Side-chain replacements in a nanobody modelled against a zeta toxin family protein

Target, a zeta toxin family protein from Actinomycetes (possibly a single domain of it): MPLLHLLAGPNGAGKSSYVRDVLAPATDLPFINAGEIAAAQWPEAQVEHAYEAARIAEAQRRERMAAGDSFISETVFSHPSKIRLVSDASDAGYLVHLHVIMVPVDLSVQRVLERVRRGGHDVPEKKIRERFERPWKNIASAIPLADVTEVFDNGSARSPFRLCATYQHGAPVGTPSYPAWTPGEMGA

Starting nanobody: QVQLAESGGGLVQAGGSLRLSCAASGRTSGLLHMGWFRQAPGKERDFVAGISESGVAAYYADSVKGRFTITRDNYKNTLYLQMDSLKPEDTAVYYCKGIGFDPRYGRGYEVWGQGTLVTVSS

Predicted starting complex, target first:
């Protein structure tokens, strides 16, 4: 039975660090990620090619799923159609392990602004905050569709990736320990 | 620092069972994933089973699925591998692996135990 590890969370949450340092070494699985595709193929023009990188990532996911191969991926859950990625993988016979990385909004905004400025762009902070808010309702809707969901608090440098909630087929396992700043859509 | 110590290896007849333990000590709060790997003589180290931080998500190599069960007791900081219906091809040194994140350096780390020998006779 093939395995899909799916990372969810806002930009700046630490998803790539979790994959690079924890999940990929633990599973020895390939990581399909639009941000890494953009960084590899267009290192000086990542924002300009973000849509093309996302299309390449989607095509690679489709190829892996058609072959029944296990992989690690992430997607911004900004649009409800991304919930369908989870249900499509489940319908294709995958075990879906959803990894949700949470960070306080101000920290996400700070990290995104630094990345945008380094790329030579100026994006209004308000727009970055709007994008931060969009994924949470879709992430919450995906939890019942995944086989296992683990939610991590990455808001503290002293306790990175602190496990704060676990779900199995949408049902909580044990007592959640969500931080006070948790988005309301997550049911904190 | 985290140290891992395996135990429970030994000699067993085909069809038999064994339970391996891996005790974690030291700074265990940073451990996220744990797993079992094995190395047969003359072969590379192969994945056997892995388990998530919560202990809920477990994954297995196809060769052991349905016969082996990985569990994790986070109160005791101990990882287990229950091995049932053992076959001679399961003969190997079994290693416990821990994957964690070190907040001082912002980097992941891996740690391995010393290994415990499992021999399955026909």
């Amino acid at each position: 039975m093939p395995l899909l590890h799916l990372l969810a969370g806002p930009n700046g949450a630490g998803k790539s660090s979790y994959v690079r340092d924890v999940l990929a070494p633990a599973t020895d699985l390939p990581f399909i990620n639009a941000g890494e595709i953009a960084a590899a193929q267009w290192p000086e023009a990542q924002v300009e090619h973000a849509y093309e990188a996302a299309r390449i990532a989607e095509a690679q996911r489709r190829e892996r799923m058609a072959a029944g191969d296990s992989f690690i991926s992430e997607t911004v859950f900004s649009h409800p159609s991304k919930i369908r990625l989870v249900s499509d993988a489940s319908d294709a016979g995958y075990l879906v392990h959803l990894h949700v990385i949470m960070v306080p909004v101000d920290l996400s905004v700070q990290r995104v602004l630094e990345r945008v400025r380094r790329g030579g762009h100026d994006v209004p902070e308000k727009k970055i905050r709007e994008r931060f808010e969009r994924p949470w309702k879709n992430i919450a809707s995906a939890i019942p569709l995944a086989d296992v969901t683990e939610v991590f608090d990455n808001g503290s440098a002293r306790s990175p990736f602190r496990l704060c909630a676990t779900y199995q087929h949408g049902a909580p396992v044990g007592t959640p320990s969500y931080p006070a700043w948790t988005p309301g859509e997550m049911g904190a | 620092q985290v140290q891992l110590a395996e135990s429970g290896g030994g000699l067993v007849q085909a069809g038999g069972s064994l339970r391996l333990s891996c005790a974690a000590s030291g700074r265990t709060s940073g451990l996220l994933h744990m797993g079992w790997f094995r190395q047969a003589p003359g072969k590379e180290r192969d994945f056997v089973a892995g388990i998530s931080e919560s202990g809920v998500a477990a994954y297995y190599a196809d060769s052991v699925k349905g016969r082996f069960t990985i569990t994790r007791d986070n109160y005791k900081n101990t990882l287990y591998l229950q091995m049932d219906s053992l076959k001679p091809e399961d003969t190997a040194v079994y290693y416990c692996k821990g994957i964690g994140f070190d907040p001082r350096y912002g980097r992941g780390y891996e740690v391995w135990g010393q290994g415990t020998l499992v021999t399955v006779s026909s």

The site comprises a helical stretch around target Asp21 to Ala26, a strand surface bearing Val148 and Glu150, and a loop containing Pro160 and Phe161. The nanobody's CDR2 meets the strands, CDR1 the helix, and CDR3 both helix and loop. Numbering is sequential along each chain and follows no antibody scheme. All structures, and all gains or losses in binding, are computed rather than measured. Each mutant is compared with the template, the best design so far. Replaced residues always belong to the nanobody.

The first mutant has glutamate in place of Ser52 and alanine in place of Gly108. Predicted binding is greatly reduced, and no reliable pose emerges. In the template, Ser52 hydrogen-bonds to target Glu150, and the Gly108 backbone to target Asp21. A second carboxylate beside Glu150 would plausibly be repelled, although the alanine may also contribute.

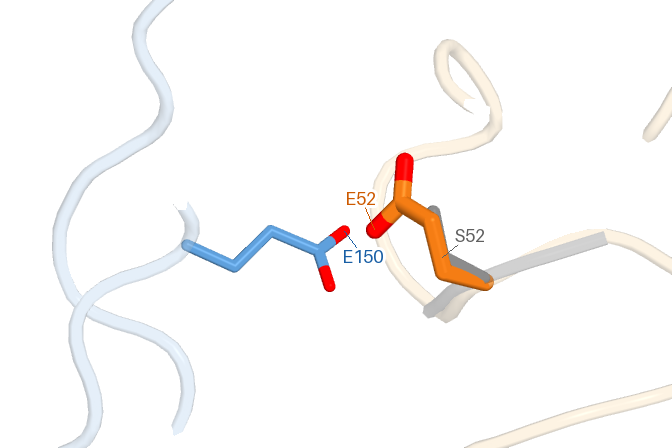
Glutamate in place of Ser52, overlaid on the template pose near target Glu150, with the old side chain gray, the new one orange and the target blue. The close-ups each come from a single predicted structure, whose polar contacts are dashed; the text goes by what most predictions agree on, which may be fewer bonds.

With tyrosine in place of Leu32, asparagine in place of Ser52 and lysine in place of Arg107, predicted affinity is much lower and the placement is uncertain. Leu32 ordinarily rests on target Val22, while Arg107 only grazes target Asp21. Asparagine can form hydrogen bonds but may be too large for serine's position beside Glu150.

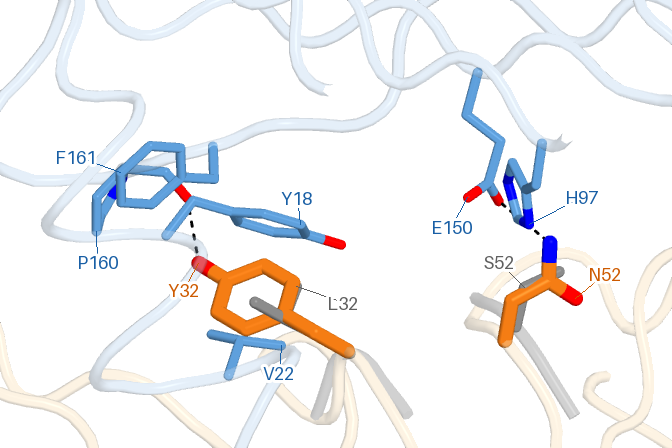
Tyrosine at 32 and asparagine at 52, with target Tyr18, Val22, His97 and Glu150.

Tyrosine in place of Glu53, with isoleucine in place of Val56, has a negative predicted effect. The tyrosine lies against target Leu163, as glutamate did. Isoleucine keeps target Val148 but trades Thr166 and Gln168 for Val173. Nanobody Ala57 loses Val148 and Tyr59 gains target Thr27, suggesting that the added bulk shifts CDR2.

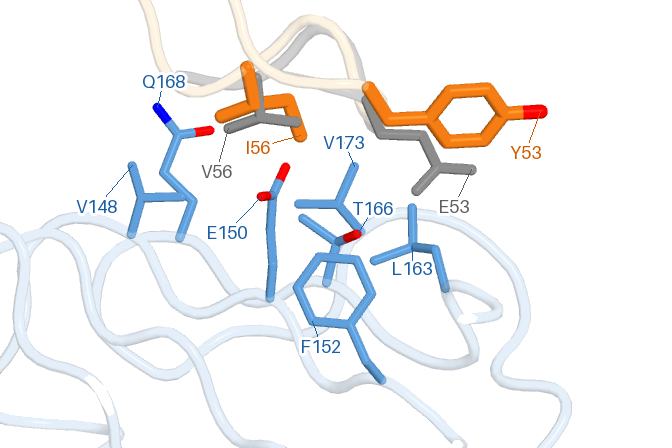
Tyrosine at 53 and isoleucine at 56, with target Val148, Leu163, Thr166, Gln168 and Val173.

Lysine in place of Ser54 and phenylalanine in place of Tyr59 sharply reduce predicted binding, leaving no dependable model of the complex. Ser54 hydrogen-bonds to target Glu150 through both backbone and side chain, an arrangement a long lysine probably cannot copy despite its complementary charge. Tyr59, which covers target Leu3 and His5, loses its hydroxyl at the same time.

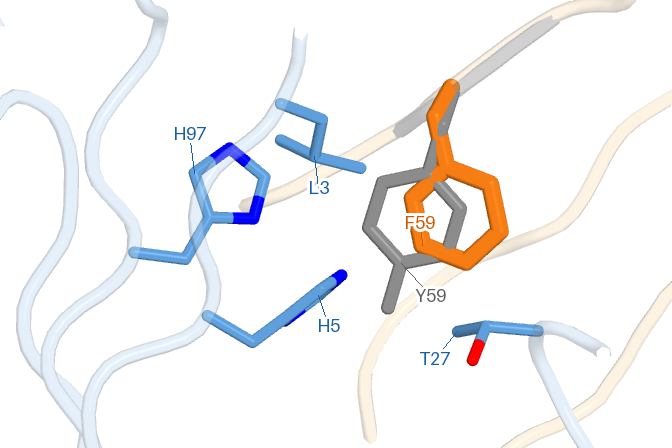
Phenylalanine at 59, overlaid on the template pose, with target Leu3, His5, Thr27 and His97.

For glutamine in place of Ser52, glycine in place of Ala57 and leucine in place of Phe101, the predicted effect is strongly negative, and the pose is unresolved. The mutant again enlarges the serine beside target Glu150. It also removes the methyl group touching target His97 and Val148, and the ring lying on target Asp21, Pro160 and Phe161.

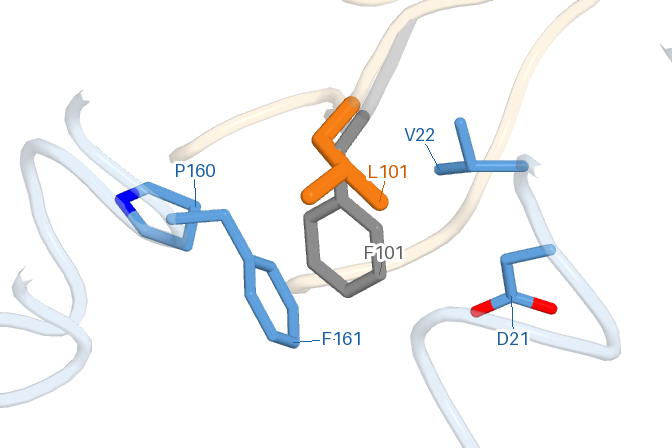
Leucine at 101, with target Asp21, Val22, Pro160 and Phe161.

Glycine in place of Lys97 and lysine in place of Gly106 give far lower predicted affinity, without a credible binding geometry. Lys97 donates a hydrogen bond to the backbone of target Pro25, which glycine cannot replicate. Gly106 scarcely reaches the target, but its flexibility may help shape CDR3.

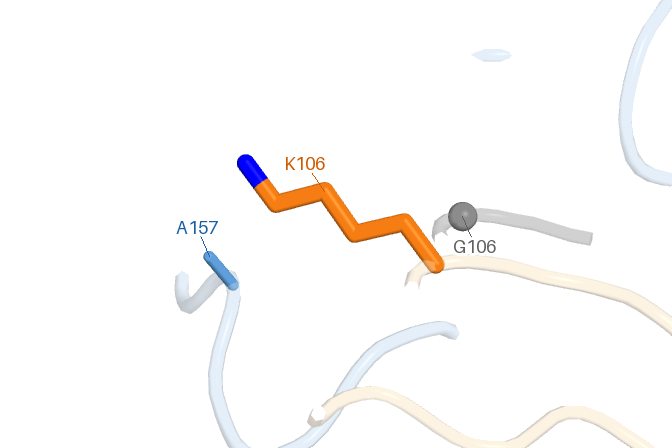
Lysine at 106, overlaid on the template pose, with target Ala157.

When phenylalanine stands in place of both Tyr59 and Gly100, predicted binding falls steeply and the nanobody cannot be placed reliably. Gly100 just brushes target Val22, so a ring there may crowd the helix or distort CDR3. The cost of losing the Tyr59 hydroxyl cannot be separated from this.

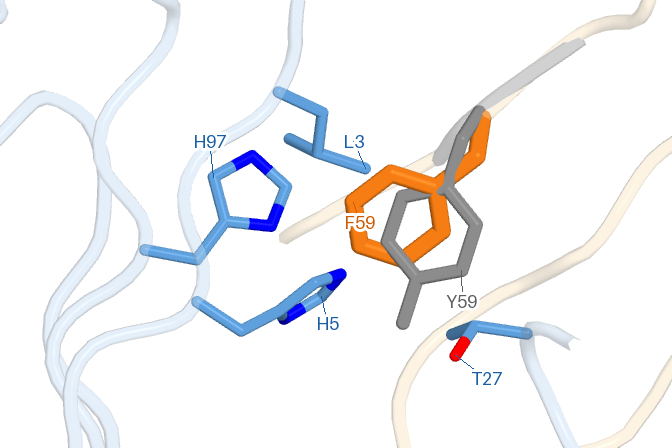
Phenylalanine at 59, overlaid on the template pose beside target Leu3, His5, Thr27 and His97.

Serine in place of Val56, tyrosine in place of Phe101 and glutamine in place of Arg107 greatly lower predicted affinity, and the pose is in doubt. Serine offers less nonpolar surface to target Val148, tyrosine adds a hydroxyl near the target's Pro160 loop, and glutamine removes a positive charge near target Asp21. Any of these could be responsible.

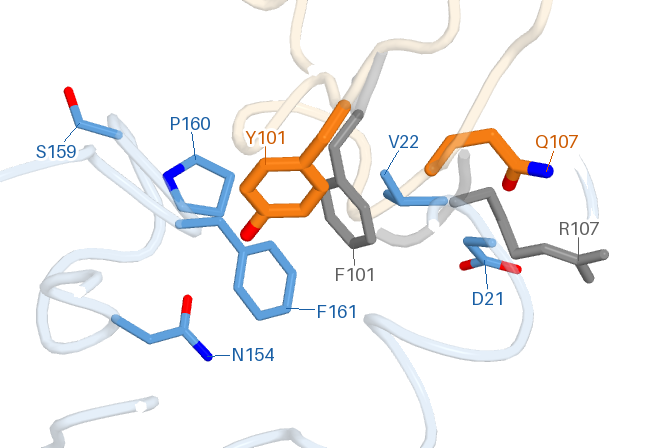
Tyrosine at 101 and glutamine at 107, with target Asp21, Val22, Pro160 and Phe161.

With alanine in place of His33, arginine in place of Glu53 and leucine in place of Ala57, predicted binding is greatly improved. Glu53 merely rested on target Leu163. Arginine also lies against target Phe152 and hydrogen-bonds to the backbone of Phe161, while its own backbone bonds to Glu150. Removing a negative charge near Glu150 may help too. Leucine presents a larger nonpolar surface to target His97 and Val148, and nanobody Tyr59 gains Thr27. Alanine largely gives up histidine's contacts with target Val22 and Ala26, and CDR3 loses some packing on Asp21, Ala26 and Arg158. No replacement can be credited alone, and all three pass into the new template.

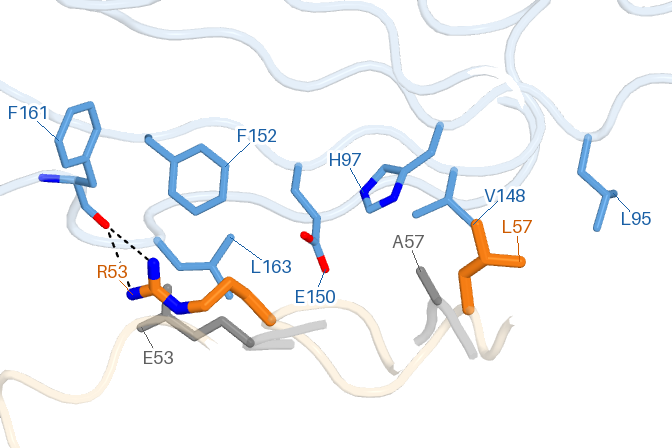
Arginine at 53 and leucine at 57, with target His97, Val148, Glu150, Phe152, Phe161 and Leu163.

Phenylalanine in place of Leu32 and glutamine in place of Arg53 have a large negative predicted effect. The ring keeps leucine's partners, target Val22 and Phe161. Glutamine retains the backbone bond to target Glu150 and the contact with Leu163, but loses Phe152 and the bond to Phe161, probably because it is shorter.

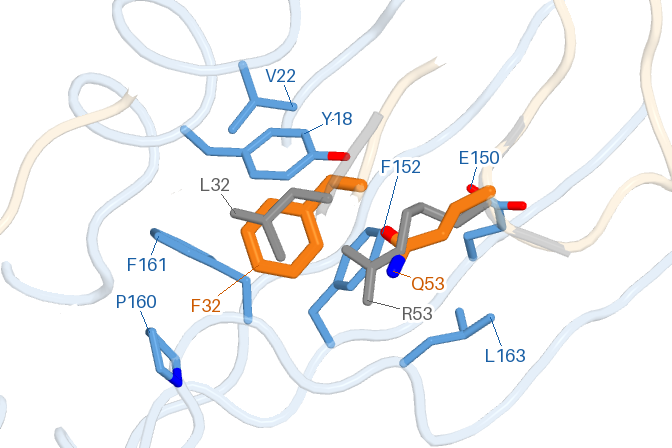
Phenylalanine at 32 and glutamine at 53, with target Val22, Glu150, Phe152, Phe161 and Leu163.

A mutant with valine in place of Leu32, serine in place of Val56 and leucine in place of Ile99 has much lower predicted affinity and no trustworthy pose. Leu32 and Ile99 both lean on target Val22, and Val56 on target Val148 and Gln168. Shrinking or reshaping these side chains together may loosen the fit on both helix and strands.

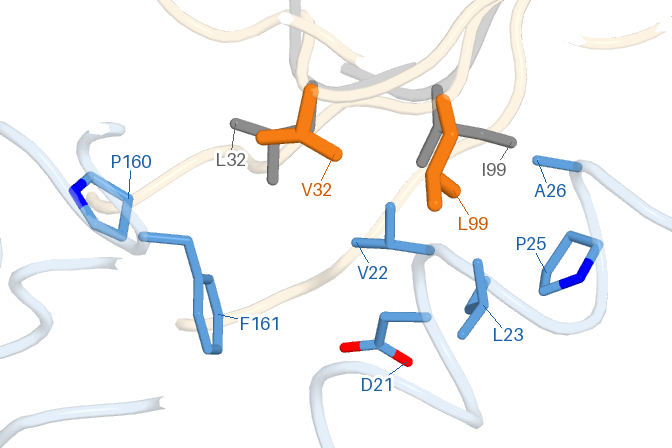
Valine at 32 and leucine at 99, overlaid on the template pose, with target Val22, Pro25, Ala26 and Phe161.

Leucine in place of Ile99 and valine in place of Gly108 markedly reduce predicted binding, and the orientation is undetermined. The replacements alter the packing on target Val22 and the residue whose backbone bonds to target Asp21. Valine's branched side chain may not suit the local loop conformation.

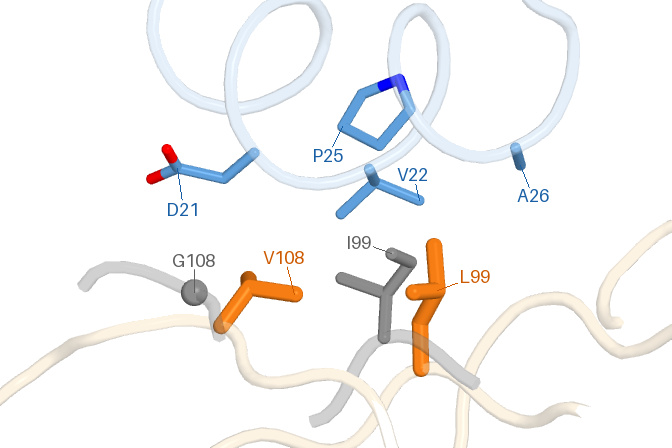
Leucine at 99 and valine at 108, with target Asp21, Val22, Pro25 and Ala26.

With phenylalanine in place of both Arg53 and Tyr59, the predicted effect is strongly negative. Phe59 keeps tyrosine's contacts with target Leu3 and Thr27. Phe53 retains only target Leu163, losing Phe152 and the hydrogen bonds to Glu150 and Phe161. This suggests that hydrophobic bulk is no substitute for arginine's reach and hydrogen-bond donors.

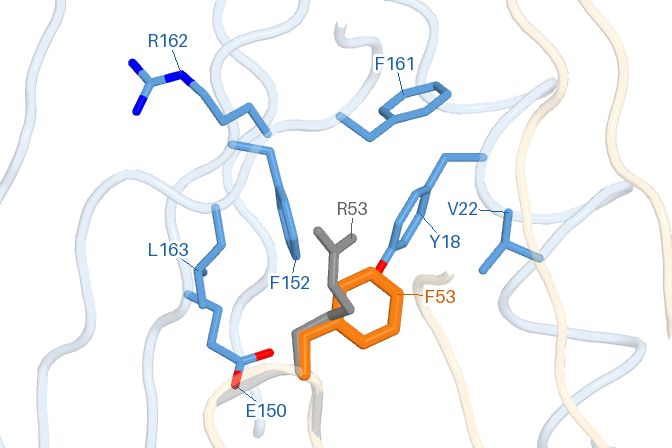
Phenylalanine at 53, with target Glu150, Phe152, Phe161 and Leu163.

Leucine in place of Ile99 and serine in place of Arg107 lower predicted affinity. Leucine leaves target Val22 for Pro25 and Ala26, while serine, like arginine, makes only marginal contact with target Asp21. Nanobody Pro103 gains target Pro160, but Arg53 loses its bond to target Phe161, so the disturbance appears to extend beyond CDR3.

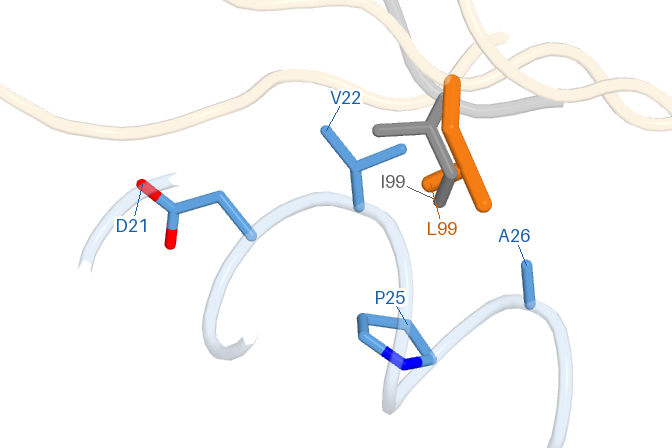
Leucine at 99, with target Asp21, Val22, Pro25 and Ala26.

Given lysine in place of Arg53 and methionine in place of Phe101, predicted binding is greatly reduced. Methionine keeps target Pro160 and Phe161 and adds Asp21 and Val22. Lysine touches only target Leu163, so positive charge alone seems unable to reproduce the contacts made with arginine's flat guanidinium group.

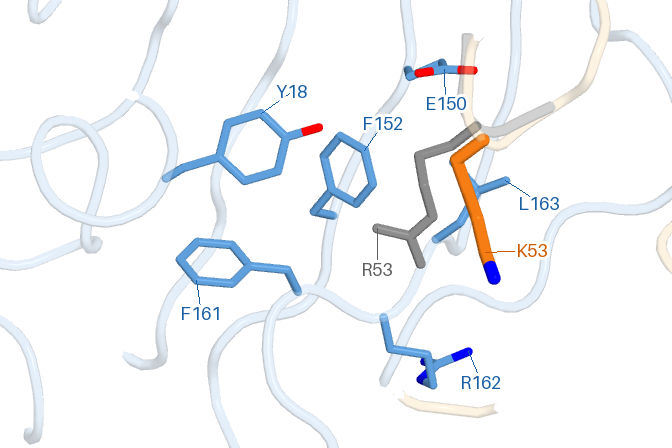
Lysine at 53, with target Glu150, Phe152, Phe161 and Leu163.

Phenylalanine in place of Ala33, tyrosine in place of Val56 and leucine in place of Phe101 yield far lower predicted affinity. Phe33 gains packing on target Ala26, but Tyr56 moves from target Val148 and Gln168 to Thr166 and Val173, and Leu101 exchanges Pro160 for Asp21 and Val22. Nanobody Arg53 loses its bond to Phe161 and Tyr59 loses Thr27, as if the larger side chains unseat CDR2.

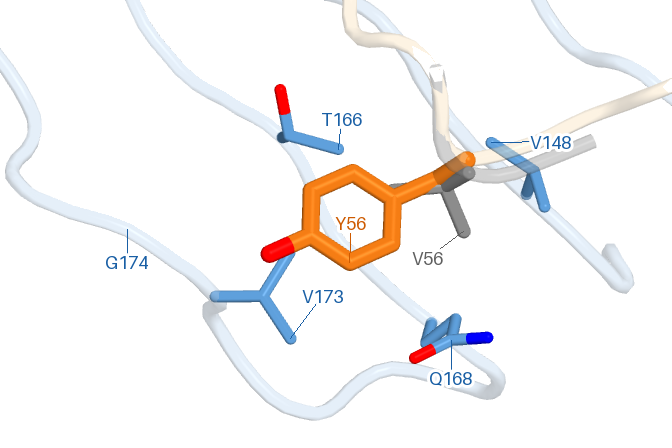
Tyrosine at 56, with target Val148, Thr166, Gln168 and Val173.

With asparagine in place of Gly30 and proline in place of Gly108, predicted binding is improved. Gly30 had no persistent contact, and asparagine only skims target Arg158 and Ser159. Proline gives up glycine's backbone hydrogen bond to target Asp21 and instead packs against Asp21 and Val22, while nanobody Pro103 regains Arg158. The ring may also stiffen CDR3 in a suitable shape, though its contribution is not isolated. Both replacements are retained.

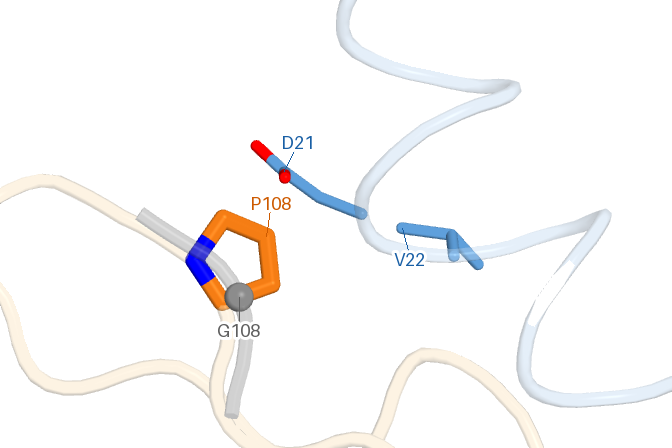
Proline at 108, with target Asp21 and Val22.

This mutant is the best design overall, with a confidently modelled interface and much higher predicted affinity than the starting nanobody. It carries Asn30, Ala33, Arg53, Leu57 and Pro108.

Final nanobody: QVQLAESGGGLVQAGGSLRLSCAASGRTSNLLAMGWFRQAPGKERDFVAGISRSGVLAYYADSVKGRFTITRDNYKNTLYLQMDSLKPEDTAVYYCKGIGFDPRYGRPYEVWGQGTLVTVSS

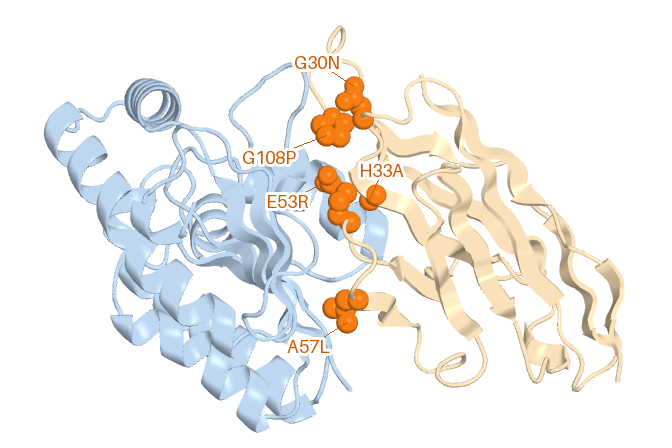
The final complex, with the target pale blue, the nanobody pale orange and the replaced side chains as orange spheres.

On the target's strands, the predictions favor small hydrogen-bonding residues at nanobody positions 52 and 54, directed at Glu150, and arginine at 53, spanning Phe152, Leu163 and the Phe161 backbone. Beside them, valine at 56 and leucine at 57 cover target Val148, and tyrosine at 59 covers Leu3, His5 and Thr27.

On the helix, they favor nanobody Leu32, Ile99 and Pro108 around target Val22, with Lys97 bonded to the Pro25 backbone. In the final model, nanobody Arg107 forms a salt bridge with target Asp21, though it also lies near the like-charged Arg20, and framework Phe37 and Phe47 meet target Asp28 and Thr27, respectively. Nanobody Phe101 and Pro103 lie against the target loop at Arg158 and Pro160.

The predictions disfavor larger residues at 52 or 54, the tested alternatives to Arg53, Val56 and Phe101, leucine at 99 and phenylalanine at 59. Because every mutant combines replacements, these preferences are inferences from recurring patterns and modelled contacts.